A tyrosine at the end of a helix marks this site, which spreads across that helix and a neighbouring strand. The target is a ubiquitin-like domain-containing protein from Roseburia, and the binder is a nanobody.

Target sequence: MEEKVVVEFINDMKQTHVDLEIPLEITANDLVLALNEAYGLGMDTDNIFSCYLVAENPIAFLRGNKTLKEFGIRNGSYIIYRRA

Starting nanobody: QVQLQESGGGLVQAGGSLTLSCAVSGLTFSSSVMGWFRQAPGKEREFVAAIAINVGITYYTDSVKGRFTISRDNAKNTVFLQMNSLKPEDTAVYYCAARRFNSDGLDSPNDDYTYWGQGTQVTVSS

Predicted complex (target, then binder):
Amino acid sequence: MEEKVVVEFINDMKQTHVDLEIPLEITANDLVLALNEAYGLGMDTDNIFSCYLVAENPIAFLRGNKTLKEFGIRNGSYIIYRRA
Amino acid sequence: QVQLQESGGGLVQAGGSLTLSCAVSGLTFSSSVMGWFRQAPGKEREFVAAIAINVGITYYTDSVKGRFTISRDNAKNTVFLQMNSLKPEDTAVYYCAARRFNSDGLDSPNDDYTYWGQGTQVTVSS
Repeated sequence: MEEKVVVEFINDMKQTHVDLEIPLEITANDLVLALNEAYGLGMDTDNIFSCYLVAENPIAFLRGNKTLKEFGIRNGSYIIYRRA
Repeated sequence: QVQLQESGGGLVQAGGSLTLSCAVSGLTFSSSVMGWFRQAPGKEREFVAAIAINVGITYYTDSVKGRFTISRDNAKNTVFLQMNSLKPEDTAVYYCAARRFNSDGLDSPNDDYTYWGQGTQVTVSS
């Protein structure tokens, strides 16, 4: 059974937000790659370990090979794209 | 040579369930966004649900949240729509659709989708 949570994805560059259901077993790098592709965020994923998304509830920088479950992502978390 | 073929439609009583399937060929399935749309008689086609195939991130229109579940089986190149607690208002032709990468996200309108199936009828009797 794939465990999913509802998060609010905020694209601060476009001033948009959307509720997405995201599996907890994927890694932060998987999430970064997927949202970058799906939303055309413009991240330079050739250097994936320098790419991140900001989380709130809990506060975290989502990057690397830990799973979203390991970061503590849960229903009601925010995942935020801001330009560096 | 991209083919999307829906199946699983039919007649069901209100409160019932159906599972729609969409078999996909001729497209790189794992790098696709797949969606379900529906069109009731005399109405515009409307978005129902989408899934980013590689990671399983999903998005739903408000009227189906909690009742419908979009999923996929990557080994079979198949997308599903599990429809529970069906209402007469869900009566429509349901279309499977696919798009390649673009910048409009999972919540994009139907003009982003390039490939479409033929549709399968779902009829919910009261």

However believable they seem, all the structures and binding effects here are computed, not measured. Numbering runs sequentially along each chain, without an antibody scheme.

At the start, the binder's CDR3 loop meets that tyrosine, Tyr39, and its neighbours Glu37 and Ala38. The CDR2 loop lies along the target strand from Val18 to Ile22. Each candidate is built on, and compared with, the best so far, called the working design.

## Candidate 1

Q: What happens when Val55Ala in CDR2 is combined with Gly105Ile in CDR3?

A: Predicted affinity falls steeply, and no reliable pose emerges. Val55 normally rests against the target's Ile26 and Ala34, while Gly105 makes a backbone hydrogen bond with its Ala38. Alanine may leave a gap and isoleucine may crowd the helix, but the two effects cannot be separated.

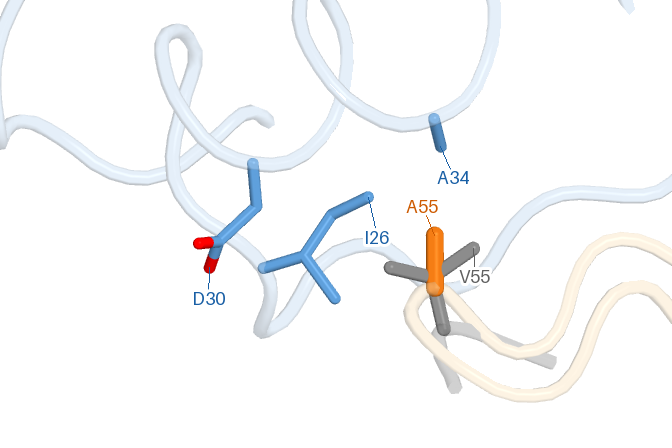
Val55Ala, with the old side chain gray, the new one orange, and target residues Ile26, Asp30 and Ala34 blue. The close-ups each come from a single predicted structure, whose polar contacts are dashed; only those that persist from model to model count as bonds in the text.

## Candidate 2

Q: How does Asp107Gly in CDR3 fare?

A: Computed binding goes down. Aspartate lies against the target's Val18 and hydrogen-bonds to Tyr39, whereas glycine holds no lasting contact. The binder also loses Phe101's packing against Glu37 and Leu106's backbone bond to Tyr39, suggesting that Asp107 steadies the whole loop.

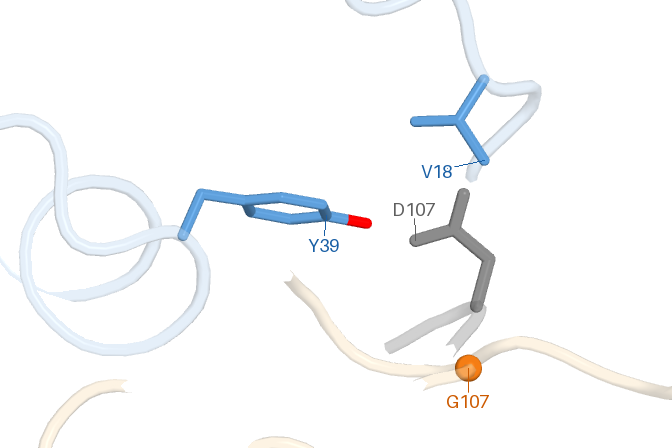
Asp107Gly beside target residues Val18 and Tyr39.

## Candidate 3

Q: What does Asp104Trp, a large ring in CDR3, do?

A: The prediction is about level, so the swap is not kept. Aspartate only grazes the target's Ala38 and Tyr39, and tryptophan grazes Ala38 alone. The added bulk apparently finds little to rest on.

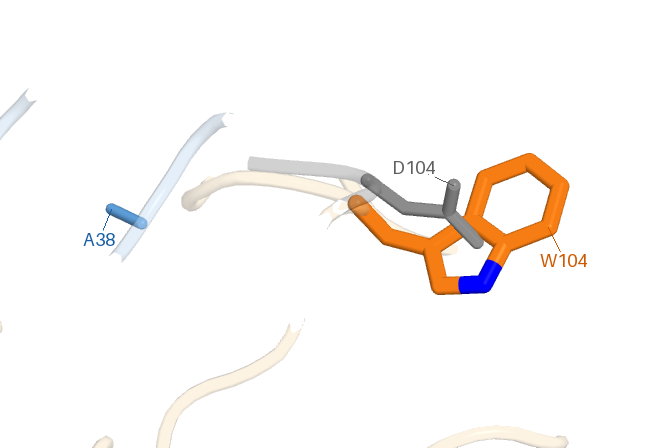
Asp104Trp with target residue Ala38.

## Candidate 4

Q: And the same ring further along CDR3, as Leu106Trp?

A: This candidate is far inferior by the score. Leucine nestles against the target's Leu20 while its backbone hydrogen-bonds to Tyr39. With tryptophan the binder cannot be placed with confidence, perhaps because the ring is too big for that space.

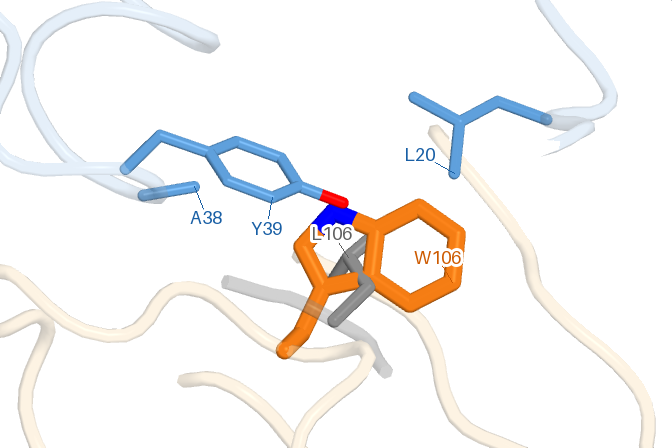
Leu106Trp laid onto the earlier design's pose, with target residues Leu20, Ala38 and Tyr39.

## Candidate 5

Q: Where does Phe101Val in CDR3 leave the design?

A: It comes out far behind in the prediction. Phenylalanine leans on the target's Glu37, but the valine variant has no dependable pose to inspect. Either the missing ring or valine's branching next to the backbone could be responsible.

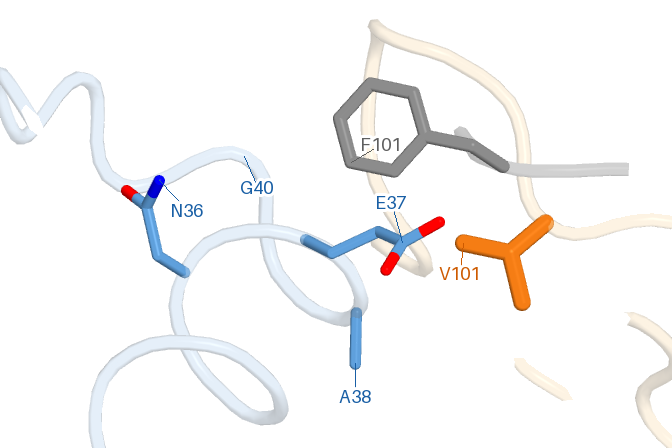
Phe101Val near target residues Asn36, Glu37, Ala38 and Gly40.

## Candidate 6

Q: What about Phe101Pro at the same position?

A: Computed binding hardly moves, and the working design keeps Phe101. Proline preserves the contact with the target's Glu37. An aromatic ring therefore seems unnecessary, which makes valine's shape the likelier problem.

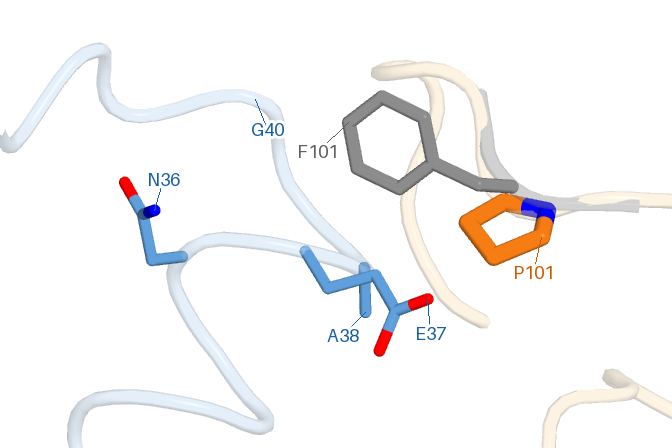
Phe101Pro near target residues Asn36, Glu37, Ala38 and Gly40.

## Candidate 7

Q: What follows from Thr58Ala in CDR2 together with Asn102Ser in CDR3?

A: Predicted affinity rises sharply, and both swaps enter the working design. Position 58 keeps its hydrogen bond with the target's Glu21, which joins two backbones and needs no threonine side chain. Asn102 brushes the target from Glu37 to Gly40, and serine brushes only Glu37 and Ala38.

Elsewhere, the binder's framework Tyr60 gains a hydrogen bond to Glu21, while its Gly56 loses a backbone bond to the target's Lys4. Smaller side chains may let the binder settle differently, though neither swap can be credited alone.

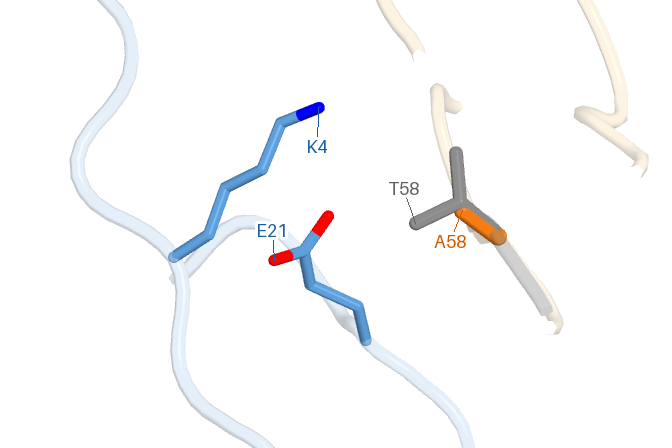
Thr58Ala with target residues Lys4 and Glu21.

## Candidate 8

Q: How does the design respond to Gly56Lys in CDR2?

A: The modelled interaction gets much weaker, with no trustworthy pose. Glycine lightly touches the target's Lys4, Glu21 and Pro23. The loop may need glycine's backbone freedom, or a long, positive side chain may sit badly near Lys4.

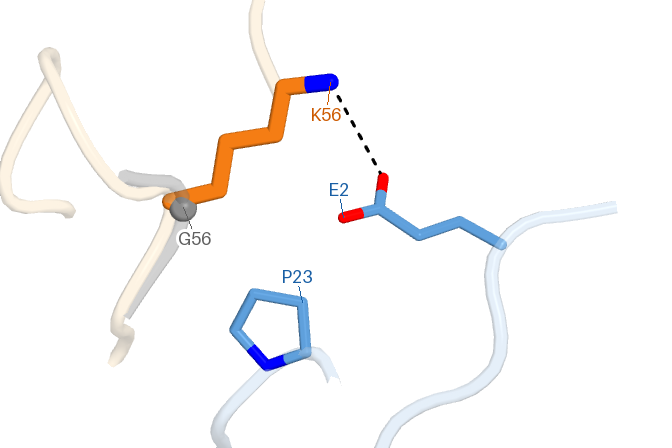
Gly56Lys with target residues Glu2 and Pro23.

## Candidate 9

Q: What is the effect of Asp104Phe in CDR3?

A: It is superior by the score and is carried forward. Aspartate now skims only the target's Ala38, and phenylalanine skims both Ala38 and Tyr39. Such faint contacts do not explain the gain. Tryptophan makes no difference here on the starting design, so a general preference for rings is not established.

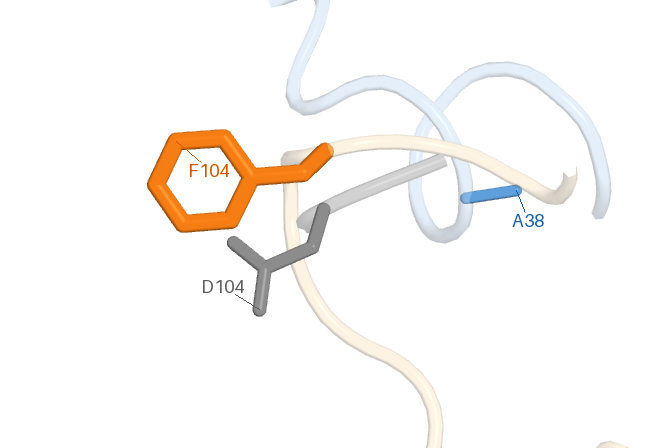
Asp104Phe with target residue Ala38.

## Candidate 10

Q: What comes of lengthening a CDR2 side chain with Ala52Leu?

A: Computed binding goes up, and Leu52 joins the working design. Alanine makes no consistent contact, while leucine reaches the target's Ala38. Covering that small nonpolar side chain plausibly adds hydrophobic packing against the helix.

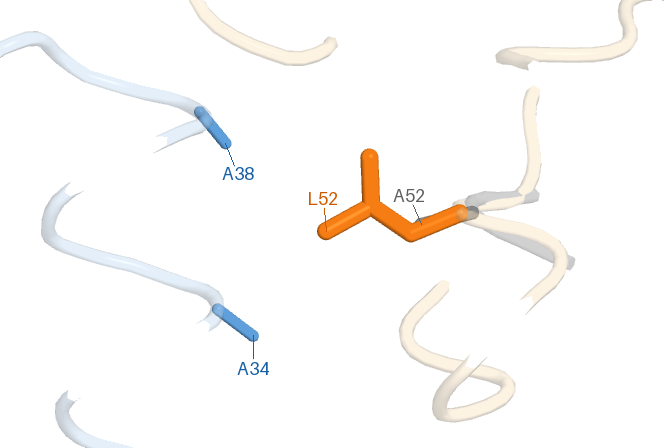
Ala52Leu beside target residues Ala34 and Ala38.

## Candidate 11

Q: How does Ser103Asn in CDR3 compare?

A: Predicted affinity is essentially unchanged, so serine stays. It makes glancing contact with the target from Glu37 to Gly40, whereas asparagine settles against Gly40 with no evident benefit.

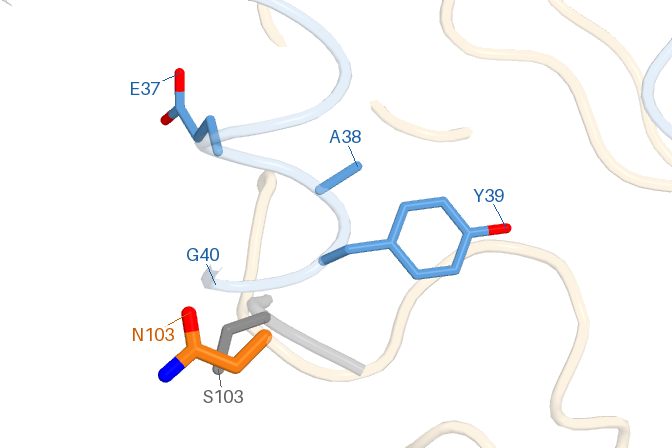
Ser103Asn with target residues Glu37, Ala38, Tyr39 and Gly40.

## Candidate 12

Q: And Ser103Thr, which adds a methyl group?

A: It roughly ties with the working design by the score and is set aside. Threonine also trades serine's light touches for packing against the target's Gly40. A firmer contact need not improve the prediction.

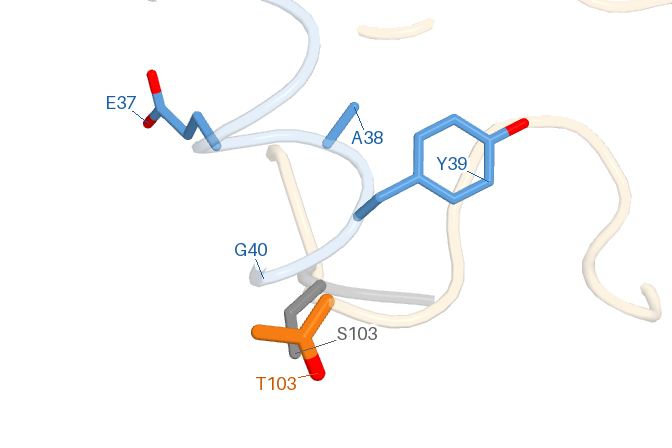
Ser103Thr with target residues Glu37, Ala38, Tyr39 and Gly40.

## Candidate 13

Q: What if Phe101Trp enlarges the ring in CDR3?

A: The modelled interaction holds about steady, and the swap is not adopted. Both rings lie against the target's Glu37 and Ala38, so the larger one finds no new partner.

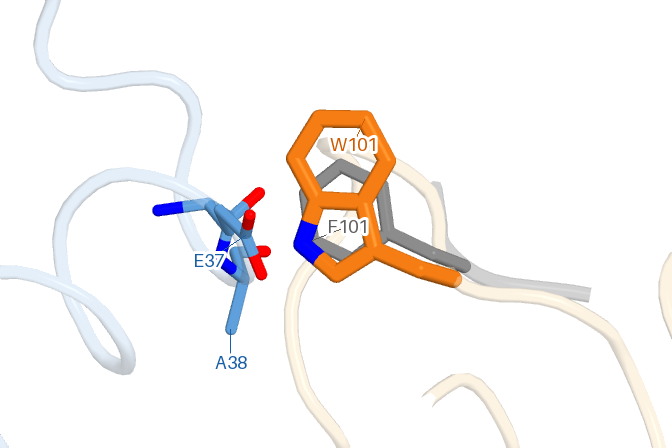
Phe101Trp beside target residues Glu37 and Ala38.

## Candidate 14

Q: What if Phe101Asn makes that position small and polar?

A: This candidate comes out ahead in the prediction and becomes the working design. Asparagine stays against the target's Glu37 but gives up the packing with Ala38. An amide may suit the charged glutamate better than a nonpolar ring does, although the contacts alone do not account for the gain.

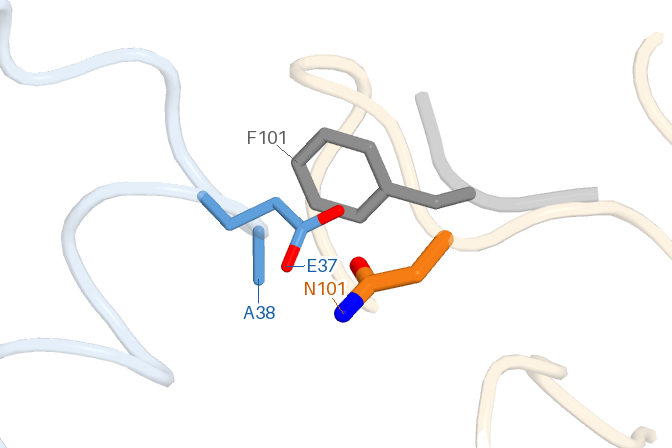
Phe101Asn beside target residues Glu37 and Ala38.

## Candidate 15

Q: How does Leu52Phe in CDR2 turn out?

A: Predicted affinity falls, and leucine is retained. Where leucine sits firmly on the target's Ala38, phenylalanine scarcely meets it, and the binder's Val55 loses its packing against Ile26. The rigid ring probably fits less well and shifts the loop.

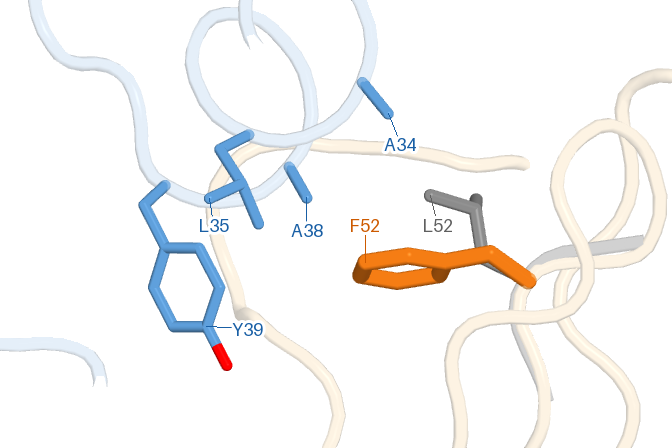
Leu52Phe with target residues Ala34, Leu35, Ala38 and Tyr39.

## Candidate 16

Q: What does Gly105Lys do in CDR3?

A: Computed binding goes down, so glycine remains. Its backbone bond with the target's Ala38 disappears, lysine finds no stable contact, and neighbouring Leu106 loses its bond to Tyr39. A side chain here may hold the loop away from the helix, which would also fit the earlier candidate containing Gly105Ile.

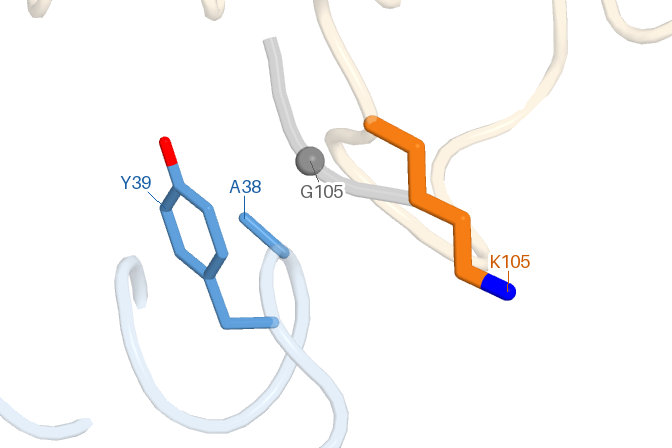
Gly105Lys with target residues Ala38 and Tyr39.

## The resulting design

Candidate 14 is the best overall, carrying Ala52Leu, Thr58Ala, Phe101Asn, Asn102Ser and Asp104Phe. It is far superior to the start by the score, and its interface is predicted with confidence.

Final sequence: QVQLQESGGGLVQAGGSLTLSCAVSGLTFSSSVMGWFRQAPGKEREFVAAILINVGIAYYTDSVKGRFTISRDNAKNTVFLQMNSLKPEDTAVYYCAARRNSSFGLDSPNDDYTYWGQGTQVTVSS

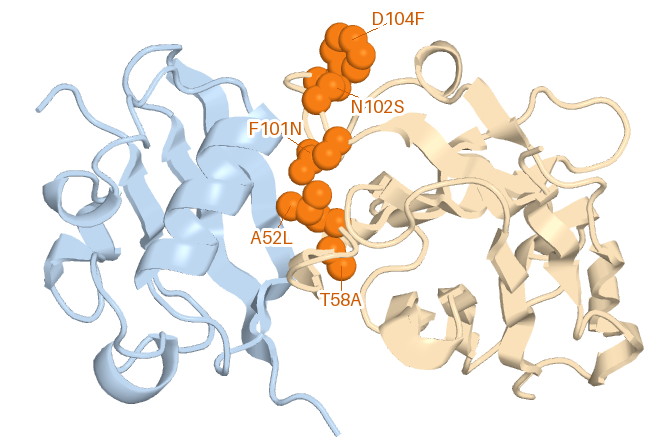
The whole final complex, with the target pale blue, the binder pale orange, and side chains that differ from the start as orange spheres.

## What this target wants

Along the target's strand, the predictions favor nonpolar packing and backbone pairing: the binder's Ile57 against Leu20 and Ile22, its Tyr59 against Val18 and Leu20, and its Ala58 bonded to Glu21. The framework supplies partners for the target's acidic residues, with Tyr60 hydrogen-bonding to Glu21, and Lys65 and Arg72 forming salt bridges with Asp19 and Glu2, respectively.

Around the helix, they favor medium-sized aliphatic side chains, with the binder's Leu52 on Ala38 and its Val55 on Ile26 and Ala34. In CDR3 they favor keeping Gly105 and Leu106, whose backbones bond to the target's Ala38 and Tyr39, along with Asp107. Asparagine does best of the residues tried at 101, and phenylalanine at 104. Ala58 and Ser102 are supported only as a pair, while position 103 accepts all three small polar residues tried.

The predictions argue against lysine in place of the binder's glycines at 56 and 105, phenylalanine at 52, tryptophan at 106, valine at 101 and glycine at 107.